A tyrosine, set in a helix among leucines and charged side chains, is the most distinctive residue of this site on the toxin ParE1. The binder is a nanobody. Both the structures and the effects on binding are computed, and none has been tested experimentally.

Target sequence: MRKPKYKLELLTPAQRELEEIALVHMELVGVESARKITDRIYNALDHLRSHPNMGIACIDKMLRSESYRMLICGHYLCFYRLLGETIFVYHIVDGRANYTRLLADLPMQGESND

Starting nanobody: QLQLVESGGGLVQAGGSMRLSCAASGTVFLNVVGWHRQAPGKQRELVAKIESDDLTYDDSVKGRFTISRDNTKNTVYLQMNSLKVEDTAVYYCAAKRFFRSSFSYWGQGTQVTVSS

Structure prediction before any mutation:
């Protein structure tokens, strides 16, 4: 019996990014590829509800000071942090792409982007 | 712009069968799909749901209805067998966004009428 302690929410940018990942896989490879990758990312994120520290702390000093962590799922990176009892997922990006611009938009000083 | 499109409804005699189809009119991946129905004067109710390989059915349709997915076409079906007059309703296809508890995309509905 598993009892996840935390809630998990995908913020709007992360929601759109996951949907775009699914669309790219569907258009370039096929519907089953889209299902497989989205299931893999979904399951990895769902595990955070019981193990919020399983991602790695960000190397960037400013992100780390704000408790941001990075969950690696294949070549995708999920940027998140725990605020209160909720894990907020801010971005889901291709780790091979230039994602550093997106990280500049992350909320600071414990701010939640509900 | 993005809509779900139901097809396959119509008139059928009690005891008969019918298959409904649900497809996206745009470029959206259908991850979690539910068939809902609304009979006259009643609230809309979930009839069947598919999420990956997990299937959920309302007790009133178990053993008679089957939800399935065609992974090659991004299409979801509801096979309805042993239809009863009380199955008469407008049937709606709906889909959820990832990690959302509520259905966000809805079709216009297709009428299913079961005559005695």
């Amino acid at each position: 019996m598993r009892k996840p302690k935390y809630k998990l929410e995908l913020l709007t940018p992360a929601q759109r990014e996951l949907e775009e990942i699914a669309l790219v896989h569907m258009e370039l490879v096929g519907v089953e590829s889209a299902r497989k990758i989205t299931d893999r990312i979904y399951n990895a994120l769902d595990h955070l509800r019981s193990h919020p520290n399983m991602g790695i702390a960000c190397i960037d000093k400013m992100l780390r000071s704000e408790s941001y962590r990075m969950l690696i799922c294949g070549h995708y990176l999920c940027f998140y942090r725990l605020l209160g009892e909720t894990i907020f997922v801010y971005h889901i990006v291709d780790g091979r792409a230039n994602y550093t611009r997106l990280l500049a938009d992350l909320p600071m000083q414990g701010e939640s982007n509900d | 712009q993005l809509q779900l499109v139901e097809s396959g409804g119509g008139l059928v005699q009690a005891g008969g069968s019918m298959r409904l189809s649900c497809a996206a009119s745009g470029t959206v991946f259908l991850n979690v799909v539910g068939w809902h129905r609304q009979a006259p004067g009643k609230q809309r109710e979930l009839v069947a749901k598919i999420e990956s390989d997990d299937l959920t059915y309302d007790d009133s349709v178990k053993g008679r209805f089957t939800i399935s997915r065609d992974n090659t076409k991004n299409t979801v079906y509801l096979q309805m067998n042993s239809l009863k007059v009380e199955d008469t309703a407008v049937y709606y296809c709906a889909a959820k966004r990832f990690f959302r508890s509520s259905f966000s995309y809805w079709g216009q509905g297709t009428q299913v009428t079961v005559s005695s």

Numbering runs sequentially along each chain and follows no antibody scheme. At the start, the binder's CDR1 rests F29 against target A22, M26, A34 and R35, while CDR2 makes polar contacts. In CDR3, R97 forms a salt bridge with target E19, and F99 lies against that tyrosine, Y42, and nearby leucines. Each variant mutates the best nanobody so far, called the incumbent.

In which direction does S52→M/F98→W push predicted binding?

Result: Downward, so the starting design stays. S52 hydrogen-bonds to target D39, and F98 lies against target L18, E19 and T38. Methionine lacks serine's hydroxyl and tryptophan needs more room. Either could be responsible, but the variant cannot be placed reliably on the target.

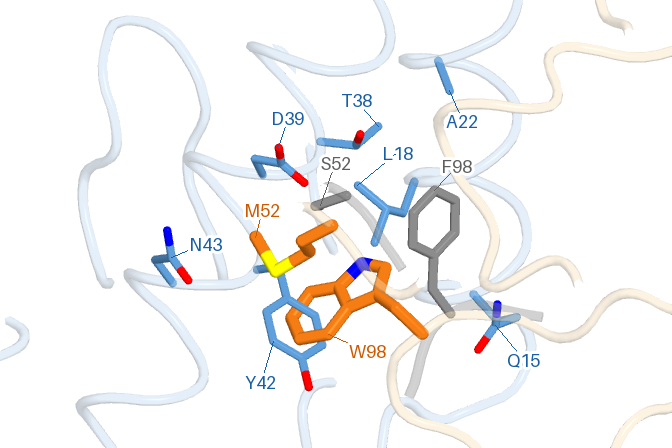
F98→W and S52→M on the earlier pose, with old side chains gray, new ones orange and target residues, including L18, T38 and D39, blue. Only one of the repeated predictions is pictured each time, with dashes for its possible hydrogen bonds; only those that persist from model to model count as bonds in the text.

Is D53→L/F99→T a predicted improvement over the incumbent?

Result: No, it is a long step backward. Leucine cannot replace the salt bridge from D53 to target R35, and threonine is probably too small to span target L8, L10, Y42 and L45 as F99 does. No dependable pose emerges, and the two effects cannot be separated.

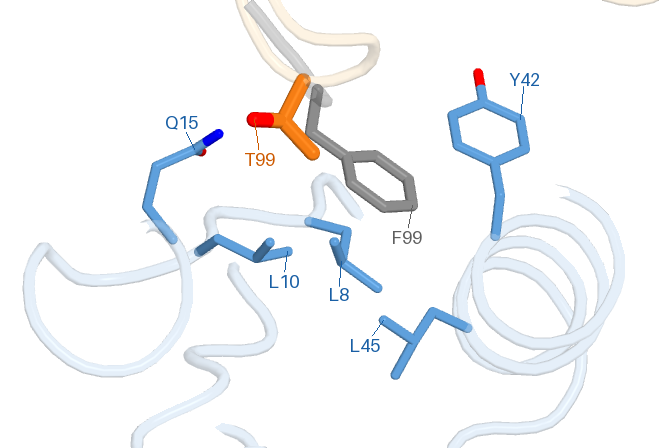
F99→T on the earlier pose, near target L8, L10, Y42 and L45.

Does N31→Y leave predicted binding intact?

Result: Yes, and it improves it greatly, making this variant the incumbent. N31 in CDR1 only grazes target T38 and D39, whereas the longer tyrosine hydrogen-bonds to target E19. The binder also shifts, bringing its L30 against target L18, E19 and T38. That nonpolar contact may contribute to the gain, which comes despite losing the R97 salt bridge and the contacts of binder N74 and F98 with target M26 and L18, respectively.

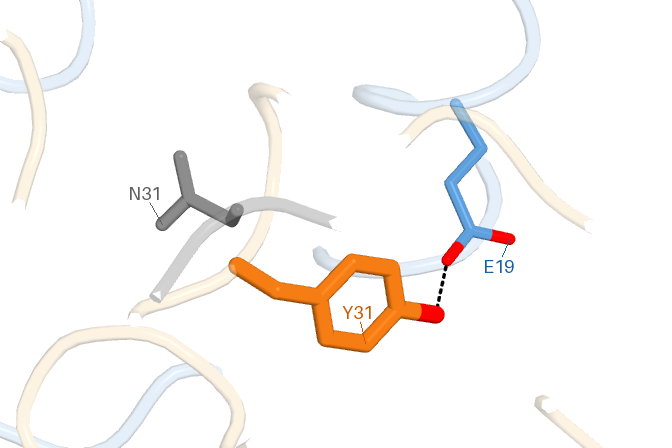
N31→Y beside target E19, with the old binder laid onto the new pose.

Which way does F29→Y/E51→M move modelled binding?

Result: Sharply downward. In the incumbent, F29 sits against target A34 and R35, and E51 in CDR2 hydrogen-bonds to target Y42. An added hydroxyl may fit poorly at 29, and methionine is a weak substitute for a carboxylate acceptor. The variant's placement is uncertain, so both explanations remain open.

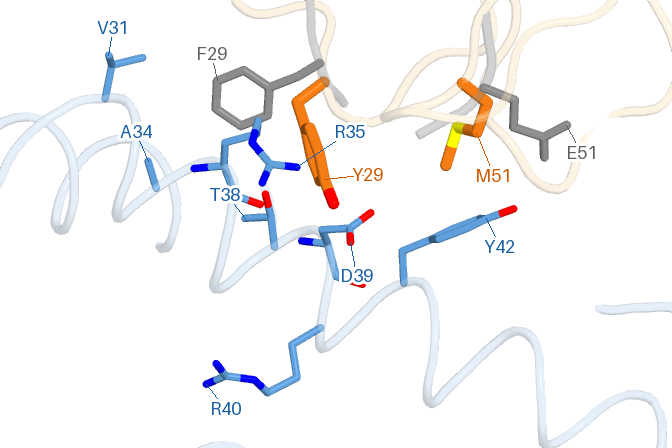
F29→Y and E51→M on the earlier pose, near target A34, R35 and Y42.

Is F29→D expected to bind better than the incumbent?

Result: No, far worse. Aspartate might seem a partner for target R35, yet no convincing pose results. The phenyl ring probably serves as a broad nonpolar face against target A34 and the hydrocarbon stem of R35, a role that a short, charged side chain cannot fill.

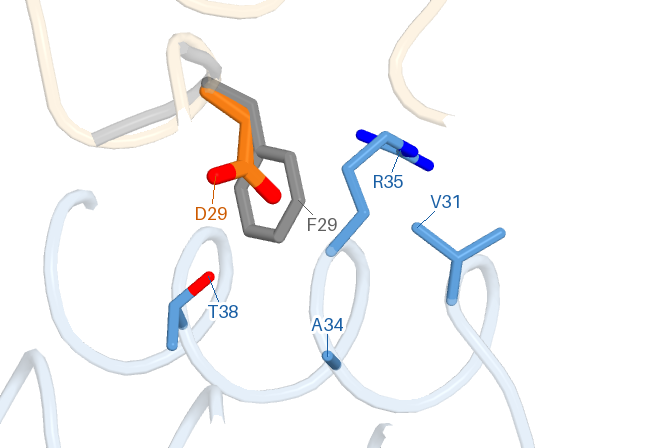
F29→D on the earlier pose, near target V31, A34, R35 and T38.

Does modelled binding hold up under F29→G?

Result: No, it is severely impaired. Glycine removes the ring that meets target A34 and R35 and may loosen CDR1, and the binder's position becomes unclear. Since no charge is introduced here, losing the ring is a plausible cause shared with the aspartate variant.

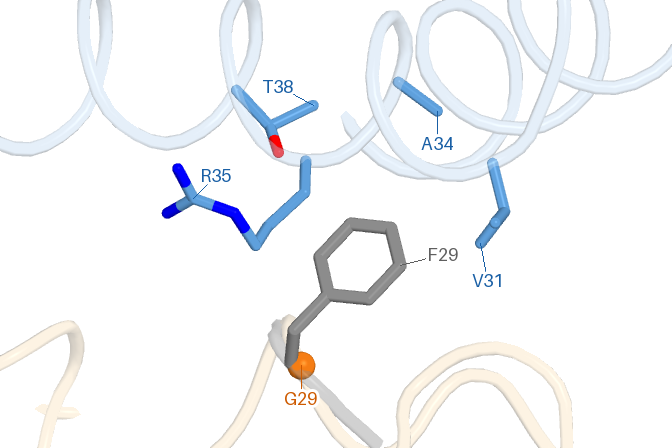
F29→G on the earlier pose, near target V31, A34, R35 and T38.

In which direction does R97→L push computed binding?

Result: Steeply downward. In this incumbent, R97 simply leans on target Q15, and the leucine variant has no trustworthy pose. A branched, nonpolar side chain may suit that polar neighbor poorly, though so modest a contact does not explain the size of the drop.

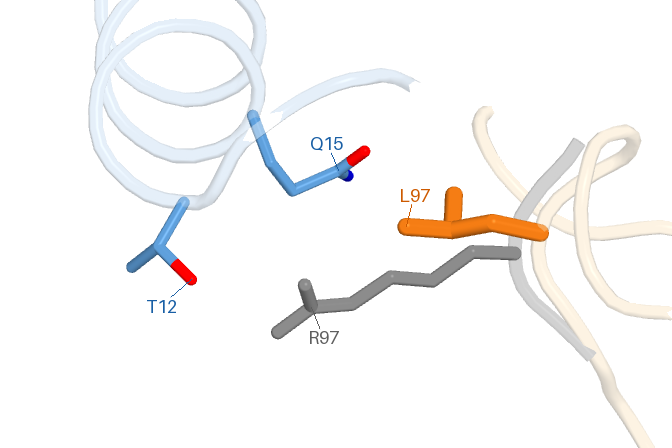
R97→L on the earlier pose, near target T12 and Q15.

Does F99→A improve on the incumbent's predicted binding?

Result: No, it is a large step backward. F99 nestles among target L8, L10, Y42, L45, D46 and R49, while alanine reaches only L8. The ring appears to fill a largely hydrophobic space between strand and helix that a methyl group leaves empty.

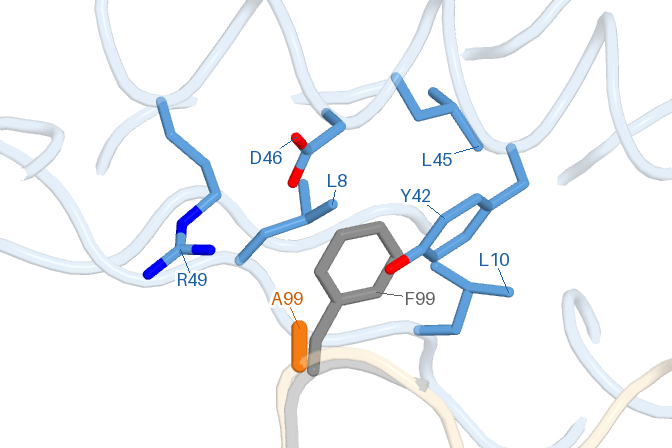
F99→A among target L8, L10, Y42, L45, D46 and R49.

Does Y31→N/R97→E leave computed binding intact?

Result: No, it impairs it. Back at asparagine, position 31 loses its hydrogen bond to target E19 and merely brushes target T38, while E97 still touches target Q15. The pose shifts, and binder L30 leaves target L18, E19 and T38. New framework contacts, from R69 to target R35 and between the backbones of N71 and target E32, apparently do not compensate. This fits the earlier benefit of tyrosine, although the charge reversal may contribute too.

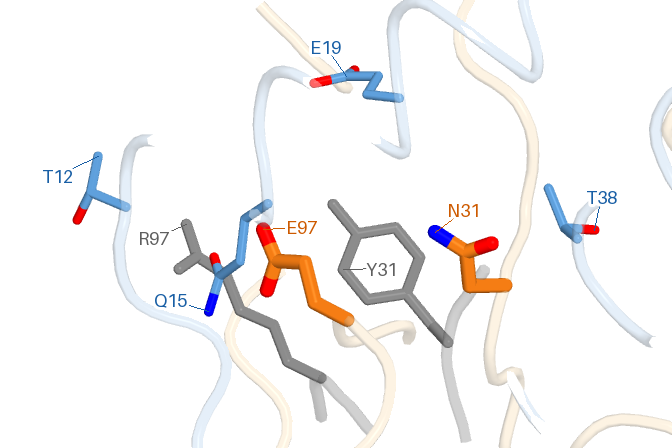
R97→E and Y31→N with target T12, Q15, E19 and T38.

Which way does F98→P/S104→G move predicted binding?

Result: Upward, and both CDR3 mutations pass into the new incumbent. Proline touches target Y42 as the phenylalanine does, and position 104 has no lasting target contact in either form. The differences lie elsewhere: binder L30 adds packing and a backbone hydrogen bond to target Y42, and binder R97 regains its salt bridge with target E19. Binder E51 and Y31 give up their hydrogen bonds to those same residues. Rigid proline or flexible glycine may reshape the loop, but neither is tested alone.

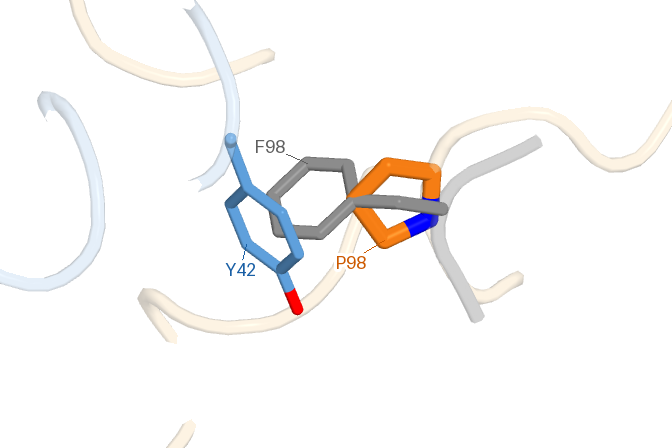
F98→P beside target Y42.

Is T56→D/R97→G a modelled improvement over the incumbent?

Result: No, it is a major setback. Position 56 in CDR2 makes no stable contact before or after. R97, however, now packs against and hydrogen-bonds to target Q15 besides pairing with target E19, and glycine keeps none of this. Binder F29 also loses target A22 and binder S52 loses target D39, although binder Y31 bonds to E19 again. The missing arginine is a plausible cause, but the new aspartate cannot be excluded.

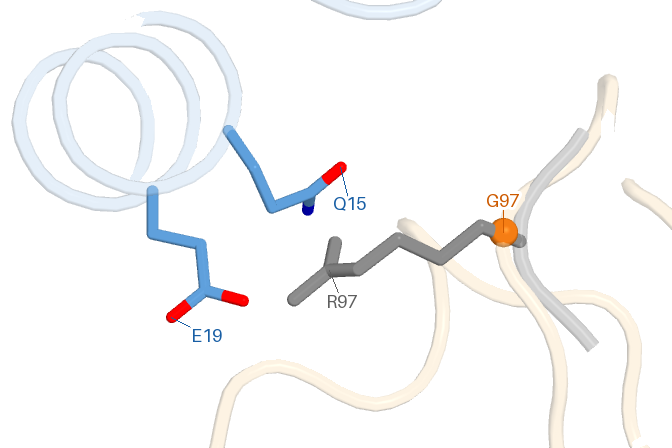
R97→G with target Q15 and E19.

Does R97→A preserve predicted binding?

Result: No, it weakens it. Alanine hardly reaches target Q15 and cannot pair with target E19. Binder Y31 picks up hydrogen bonds to both, which may cushion the loss without replacing a long, positively charged side chain.

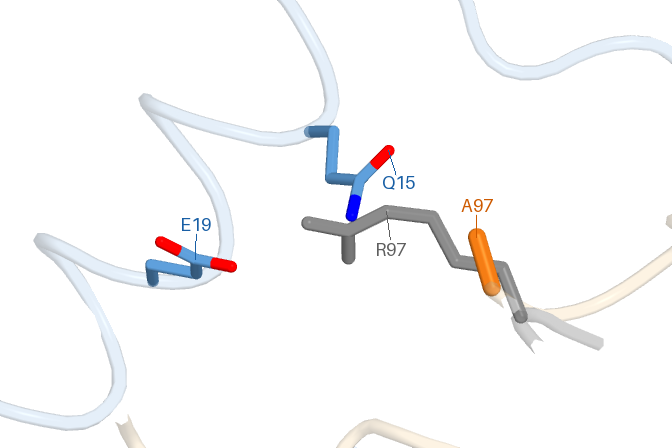
R97→A with target Q15 and E19.

In which direction does L30→N/R97→N push modelled binding?

Result: Strongly downward. N30 retains the packing and backbone hydrogen bond with target Y42 but loses leucine's contacts with target L18, E19 and T38. N97 hydrogen-bonds to target Q15 but offers no salt bridge. The bond from binder S52 to target D39 also goes. New contacts with target Q15, L23 and V31 seem unable to offset the combined loss of nonpolar surface and charge.

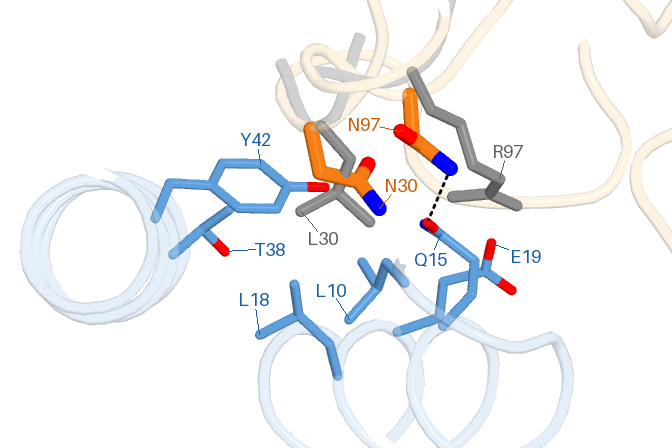
L30→N and R97→N near target Q15, L18, E19, T38 and Y42.

Is F99→S expected to outperform the incumbent?

Result: No, it falls far behind. F99 here contacts target L8, Y42, L45, D46 and R49, whereas the serine variant cannot be positioned with confidence. A small polar side chain presumably leaves that hydrophobic surface uncovered.

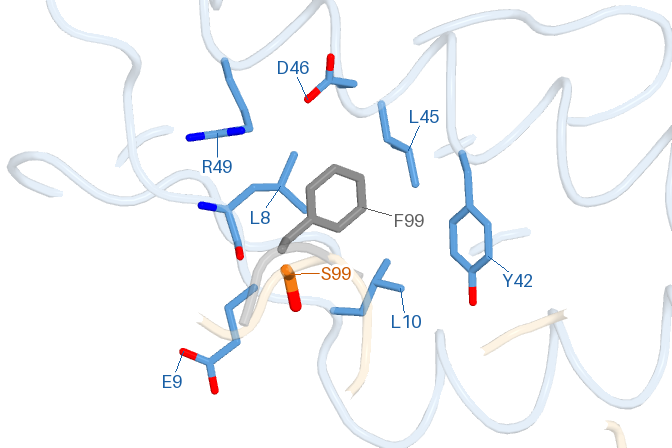
F99→S on the earlier pose, near target L8, Y42, L45 and R49.

Does F99→M/R100→H leave predicted binding intact?

Result: No, it impairs it greatly. Methionine keeps target L8, L45, D46 and R49 but loses Y42. R100 only skims target E9, while histidine rests on it and hydrogen-bonds to the backbone of target L10. Binder R97 also bonds to that backbone and loses its salt bridge, as binder Y31 engages target E19. Losing the aromatic contact or the salt bridge may outweigh these additions, but neither mutation is isolated.

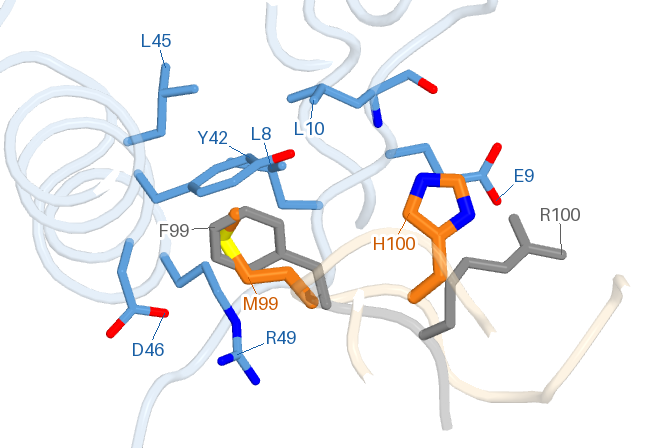
F99→M and R100→H near target L8, E9, L10, Y42 and L45.

Which way does F99→L move computed binding?

Result: Far downward. Leucine is hydrophobic, yet the variant has no reliable pose to compare with the fit of F99 against target L8, Y42 and L45. This suggests that the size and flat aromatic shape of phenylalanine matter as well as its nonpolar character.

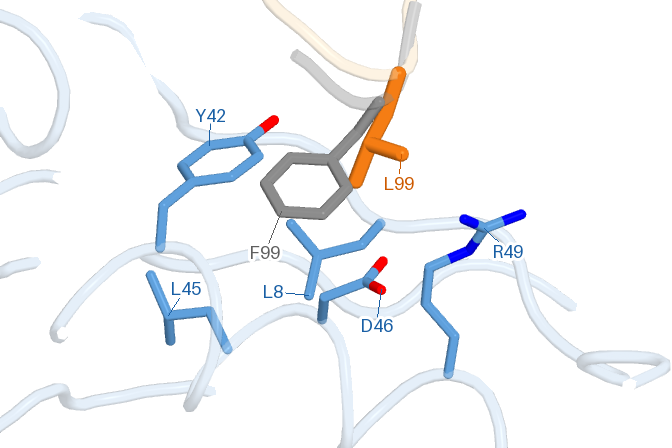
F99→L on the earlier pose, near target L8, Y42, L45, D46 and R49.

The best design overall carries N31→Y/F98→P/S104→G. It is predicted to bind far better than the start, with moderate confidence in its modelled interface.

Final nanobody: QLQLVESGGGLVQAGGSMRLSCAASGTVFLYVVGWHRQAPGKQRELVAKIESDDLTYDDSVKGRFTISRDNTKNTVYLQMNSLKVEDTAVYYCAAKRPFRSSFGYWGQGTQVTVSS

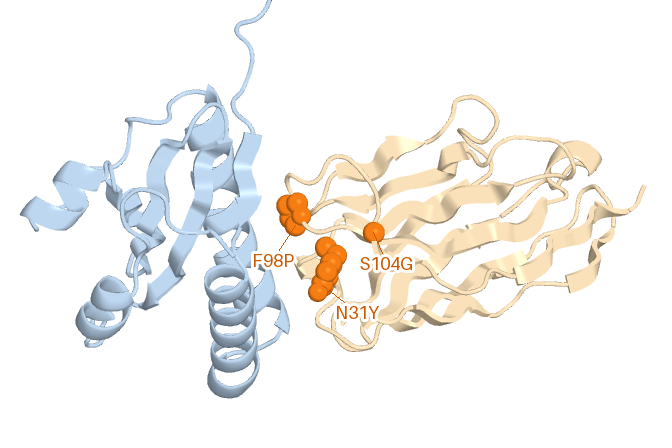
The whole final complex, with the target pale blue, the binder pale orange and side chains that differ from the start as orange spheres.

The predictions favor a binder that covers this target's nonpolar surface with both CDR1 and CDR3. That means phenylalanine at 99 against target L8, Y42 and L45, and phenylalanine at 29 against target A22, A34, R35 and T38. Leucine at 30 spans target L18, E19, T38 and Y42, though its only replacement comes paired with another mutation. At 97, arginine is favored, with the length and charge to engage target Q15 and E19.

Tyrosine at 31 brings a large predicted gain, perhaps by changing how CDR1 sits, since its hydrogen bond is absent from the final model. Proline at 98 and glycine at 104 are supported as a pair. Binder S52 and D53 supply polar contacts with target D39 and R35, but neither is tested alone. Like charges remain close, binder D53 to target D39 and binder R69 to target R35, at an unknown cost.

The predictions argue against removing the rings at 29 and 99, even for another hydrophobic side chain at 99, and against short, nonpolar or acidic residues at 97. Contacts gained elsewhere do not make up for weakening these positions in any variant here.